Tuning a nanobody against a Bacillus sigma subunit

A glutamate sits at the very end of one helix in the Bacillus RNA polymerase subunit sigma, offering a binder both a negative charge and a place to make hydrogen bonds. Around it lies a mix of oily and charged side chains, and this surface is the target for a nanobody. Every structure and binding effect described here comes from computation, not experiment.

Target sequence: MGSATNRPDQHRKYEADYKLNDSEGVRSLLRDYHKLCHSRINGDYAASDILLDLEDAIDAAMLTALQKRALTLIYIEDLTQREAADEMGIERSVVSKHVTAAVNKIAEIYAYWADRGEGYCVN

Starting nanobody: QLQLVESGGGLVQAGGSLRLSCTASGSPEAMGWFRQGPGKEREFVAVILLVSGKTYYVDSVKGRFTISRDNAKNTLYLQMNSLKSEDTAVYYCAAAEFGFRFFDYWGKGTRVTVSS

Numbering runs sequentially along each chain, with no antibody scheme, making that glutamate the target's Glu77. Each trial changes the incumbent, the best design so far.

The first trial changes binder Ser52 to Glu. The serine lies against target Glu77, hydrogen bonding to it through both backbone and side chain. Introduced into the binder, the glutamate compromises predicted affinity. The variant's placement is uncertain, but repulsion between the two acids is a plausible cause.

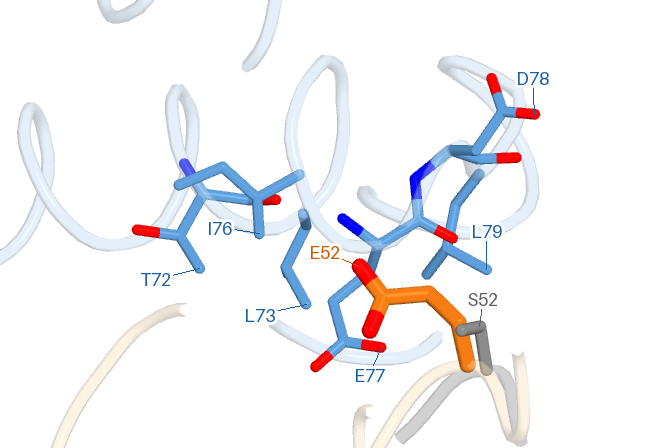
Ser52 to Glu, overlaid on the earlier pose, with the old side chain gray, the new one orange, and target residues including Glu77 and Asp78 blue. Only one of the repeated predictions is pictured each time, with dashes for its possible hydrogen bonds; only those that persist from model to model count as bonds in the text.

Next, binder Ser52 to Met comes with Tyr56 to Ser. The serine holds target Glu77, while the tyrosine rests on and hydrogen bonds to target His34. Against the incumbent, the pair likely loses on binding. No reliable bound arrangement emerges, and losing either side chain's hydrogen bond could be responsible.

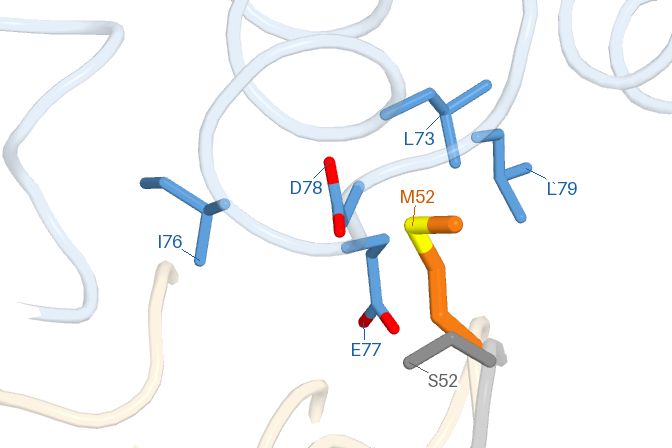
Ser52 to Met, overlaid on the earlier pose, near target Ile76, Glu77 and Asp78.

Binder Gly99 to Ala adds a methyl group where glycine only grazes target Tyr33 and Ile76. This one is probably far tighter, and becomes the incumbent. Alanine settles against Ile76, and hydrogen bonds appear from binder Glu29 to target Thr72 and from binder Leu50's backbone to target Glu77. The methyl may fill a small gap while stiffening the loop.

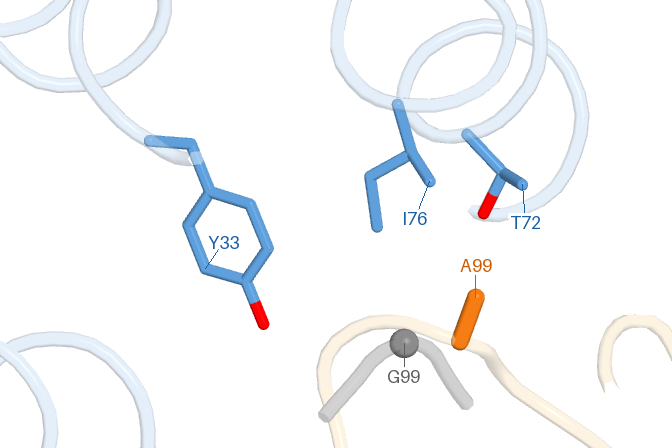
Gly99 to Ala beside target Tyr33, Thr72 and Ile76.

Binder Ser52 to Tyr replaces the small hydrogen-bonding partner of target Glu77 with a ring. The change gives a badly compromised predicted affinity. The complex cannot be modelled with confidence, but tyrosine probably carries its hydroxyl too far out to stand in for serine.

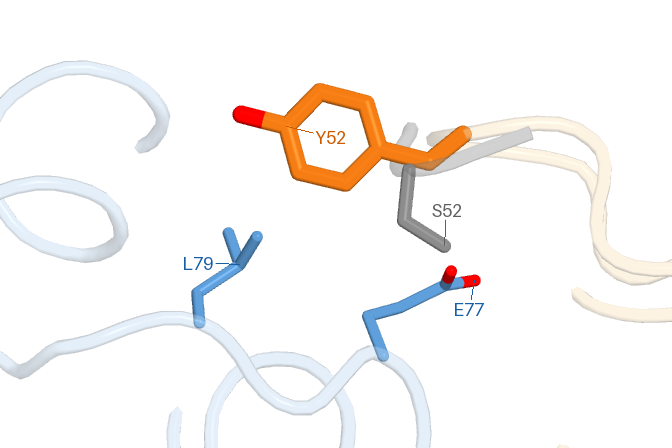
Ser52 to Tyr beside target Glu77 and Leu79.

Binder Ala99 to Leu is paired with Arg101 to Phe. The alanine touches target Ile76, and the arginine forms a salt bridge with target Asp59. The pair likely loses to the incumbent. Leucine reaches target Tyr33 and Ile76, and phenylalanine meets target Cys37, Arg40 and Ile41. That added contact may not repay the loss of the salt bridge and of backbone hydrogen bonds to Glu77.

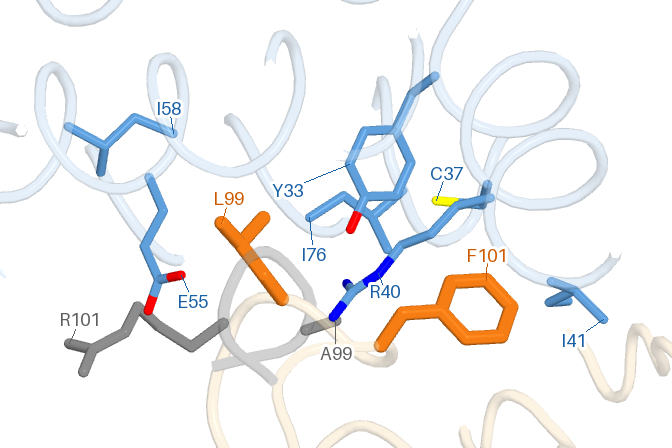
Ala99 to Leu and Arg101 to Phe, with the old binder overlaid on the new pose, near target Tyr33, Cys37, Arg40, Ile41 and Ile76.

Binder Val51 to His alters a residue that nestles against target Leu73, Glu77 and Glu87, its backbone bonding to Glu77. The variant is probably looser than the incumbent. Histidine trades Leu73 for target Leu79, and binder positions 50 and 51 both lose their backbone bonds to Glu77, suggesting that the ring displaces the loop.

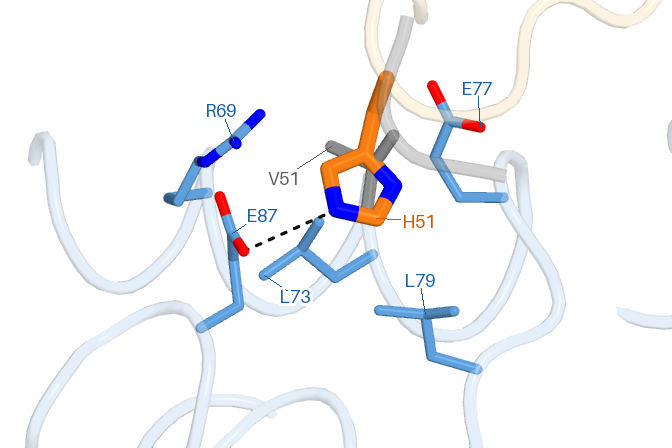
Val51 to His among target Leu73, Glu77, Leu79 and Glu87.

Binder Lys54 to Tyr replaces the salt-bridge partner of target Asp78, a loop residue. Predicted affinity is conserved, and the incumbent stays. Tyrosine finds no lasting contact, so the bridge seems to be worth little, as is common for charge pairs exposed to water.

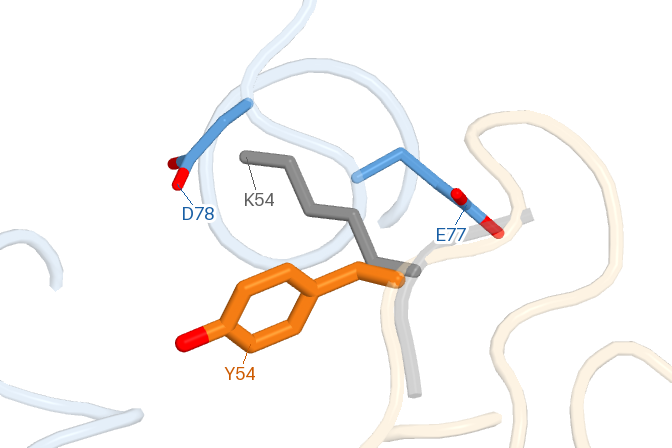
Lys54 to Tyr near target Glu77 and Asp78.

Binder Arg101 to Lys keeps a positive charge where arginine leans on target Asp59 and pairs with it. Lysine likely wins on binding, and is carried forward. It only brushes Asp59 in this model, so the contacts do not explain the gain.

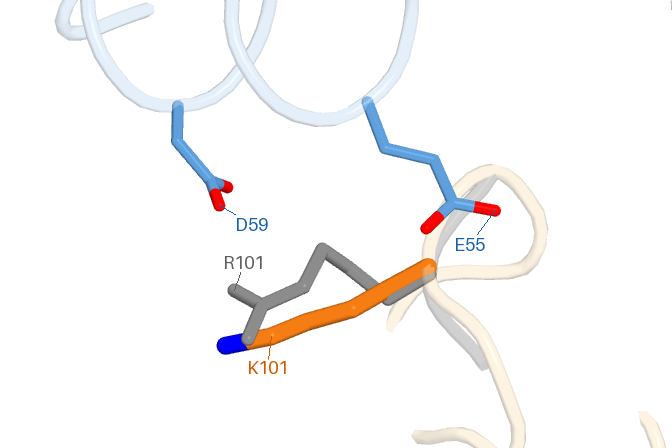
Arg101 to Lys near target Glu55 and Asp59.

Binder Phe98 to Asp swaps in an acid for a ring lying against target Ile58 and Lys68. The result is probably far looser than the incumbent. Aspartate forms a salt bridge with Lys68 but sits close to target Asp59, and binder Glu29 loses its hold on target Arg69 and Thr72. In this setting the ring may help seat the binder.

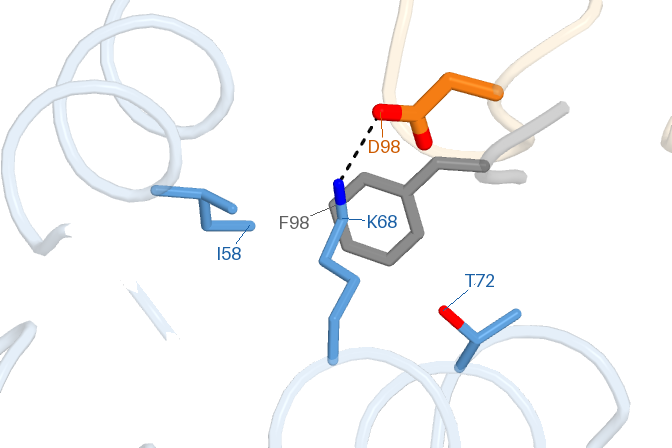
Phe98 to Asp beside target Ile58, Lys68 and Thr72.

Binder Lys101 to Gly and Phe102 to Leu change residues that just skim target Asp59 and Glu55, respectively. Together they lower predicted affinity. Neither replacement keeps a stable contact. Lost charge, a floppier loop or the missing ring could each contribute.

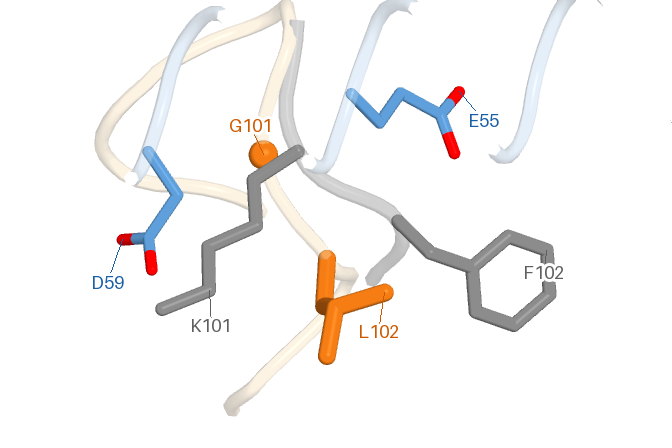
Lys101 to Gly and Phe102 to Leu near target Glu55 and Asp59.

Binder Phe98 to Glu puts a longer acid in place of the ring on target Ile58 and Lys68. Against the incumbent, it likely loses by a wide margin. A salt bridge to Lys68 forms again, apparently too little to offset the lost contact with Ile58 and the lost bond between binder Glu29 and target Thr72.

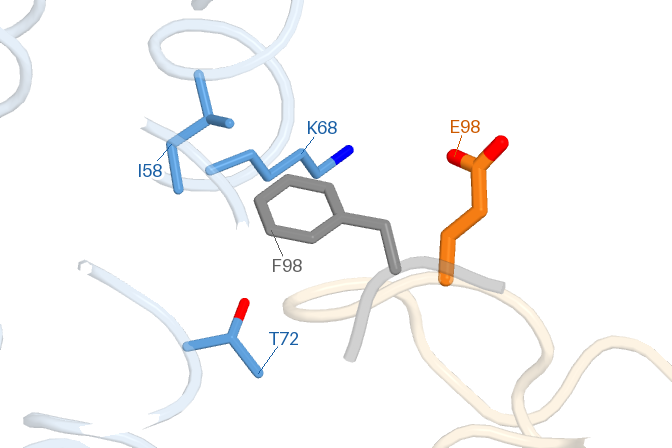
Phe98 to Glu beside target Ile58, Lys68 and Thr72.

Binder Leu49 to His changes a side chain touching target Ile76 and Glu77. Binding is probably indistinguishable from the incumbent's, and leucine stays. Histidine keeps the Ile76 contact, which may be enough here.

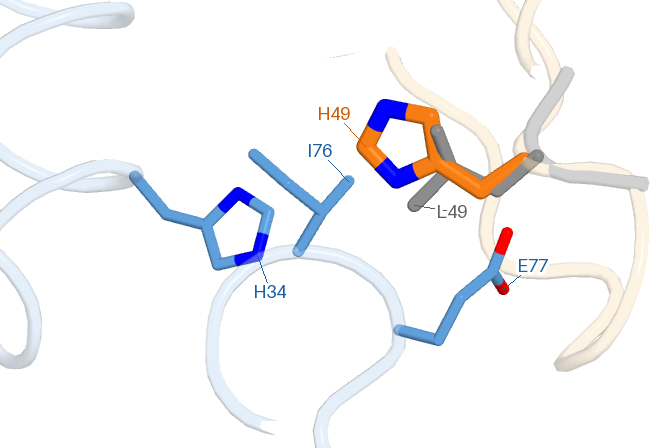
Leu49 to His near target His34, Ile76 and Glu77.

Binder Phe98 to Ser leaves a small polar group where the ring meets target Ile58 and Lys68. Predicted affinity is severely compromised. Serine hydrogen bonds to Lys68, but Ile58 is left behind and binder Glu29 again lets go of target Thr72. Since serine is neutral, the missing ring looks like the common factor in these single changes.

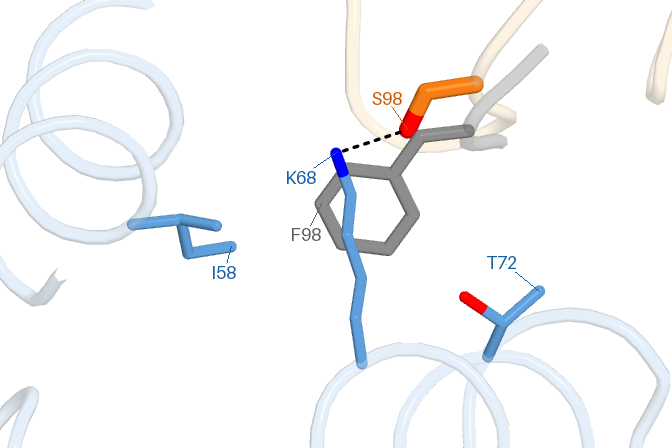
Phe98 to Ser beside target Ile58, Lys68 and Thr72.

Binder Phe100 to Arg comes with Phe102 to Tyr. Phe100 sits among target Leu30, Tyr33, Ile58, Leu71 and Ile76, while Phe102 grazes target Glu55. The pair likely loses heavily on binding. There is no dependable model of the complex. Forcing a charge into an oily pocket is a plausible cause, though neither change is tried alone.

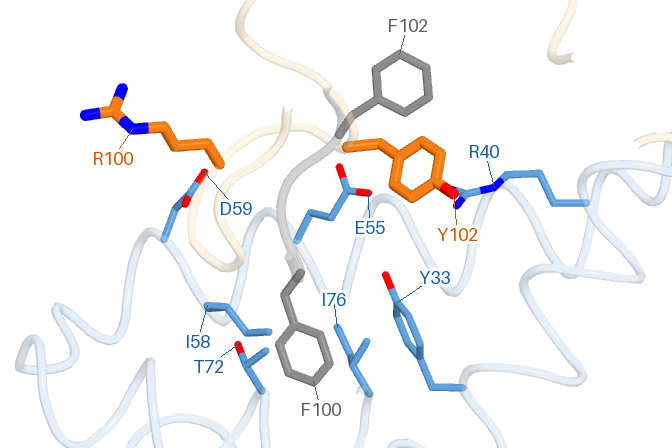
Phe100 to Arg and Phe102 to Tyr, overlaid on the earlier pose, near target Tyr33, Glu55, Ile58 and Ile76.

Binder Leu50 to Val is combined with Phe98 to Asp. The leucine's backbone bonds to target Glu77, and the ring rests on target Ile58 and Lys68. This variant is probably far tighter than the incumbent, and both changes are kept. Aspartate pairs with Lys68, while valine hardly reaches Glu77. Elsewhere, binder Phe44 gains contact with target Arg40, and binder Lys54 with target His34.

Phe98 to Asp alone fares far worse on the same incumbent, so valine makes the difference in this context, perhaps by letting the binder settle differently. Its own contacts offer no explanation, and its effect without the aspartate is unknown.

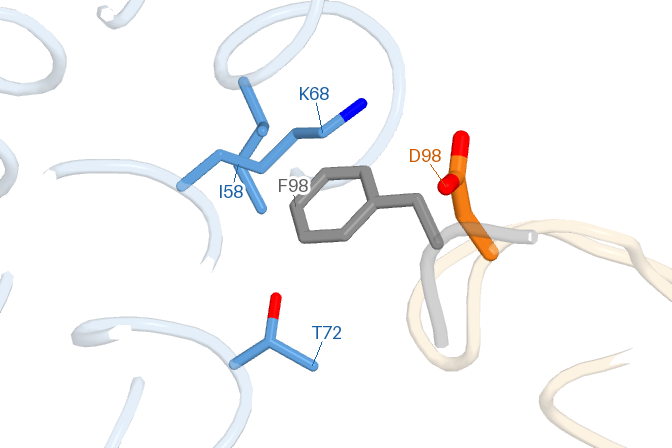
Phe98 to Asp with target Ile58, Lys68 and Thr72.

Binder Phe102 to Leu changes a residue whose backbone now hydrogen bonds to target Glu55. Introduced alone, it sharply reduces predicted affinity. Leucine only brushes target Arg40, Leu52 and Glu55, and the backbone bond disappears along with the new contacts of binder Phe44 and Lys54. The ring may brace that arrangement.

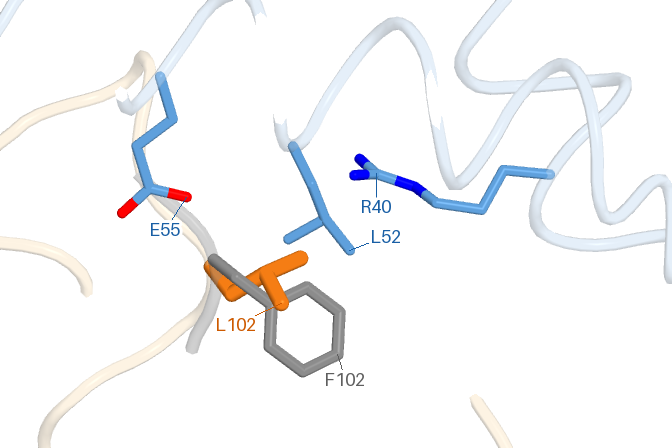
Phe102 to Leu near target Arg40, Leu52 and Glu55.

The best design carries Leu50 to Val, Phe98 to Asp, Gly99 to Ala and Arg101 to Lys. It is predicted to bind far better than the start, with a confidently modelled interface.

Final nanobody: QLQLVESGGGLVQAGGSLRLSCTASGSPEAMGWFRQGPGKEREFVAVILVVSGKTYYVDSVKGRFTISRDNAKNTLYLQMNSLKSEDTAVYYCAAAEDAFKFFDYWGKGTRVTVSS

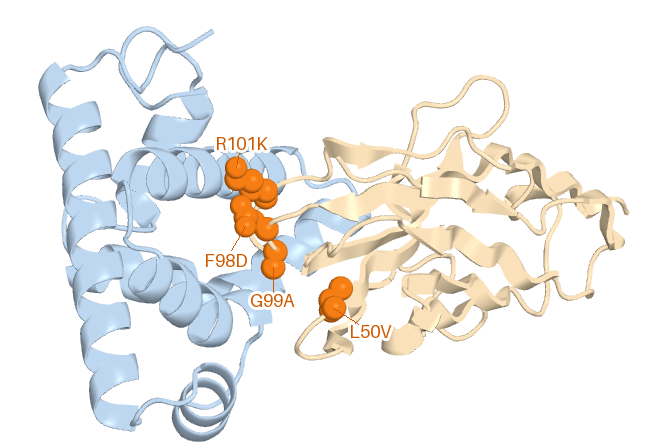
The final complex, with the target pale blue, the binder pale orange, and side chains that differ from the start as orange spheres.

The predictions favor a binder that holds target Glu77 with a small hydrogen-bonding Ser52 and lays an aromatic Phe100 against target Ile58 and Ile76. Around these, they prefer compact Val51 and Ala99, a phenylalanine at 102, and lysine over arginine at 101, opposite target Asp59. Binder Tyr56 covers target His34, Cys37 and His38, though its contribution is never isolated. Binder position 98 does well with phenylalanine when 50 is leucine, and better still as an aspartate facing target Lys68 when 50 is valine.

Binder positions 49 and 54 each tolerate the replacement tried. The predictions argue against larger side chains at 51 or 52, stripping the ring from 102, a polar residue at 98 as a lone change and, less certainly, a charge at 100.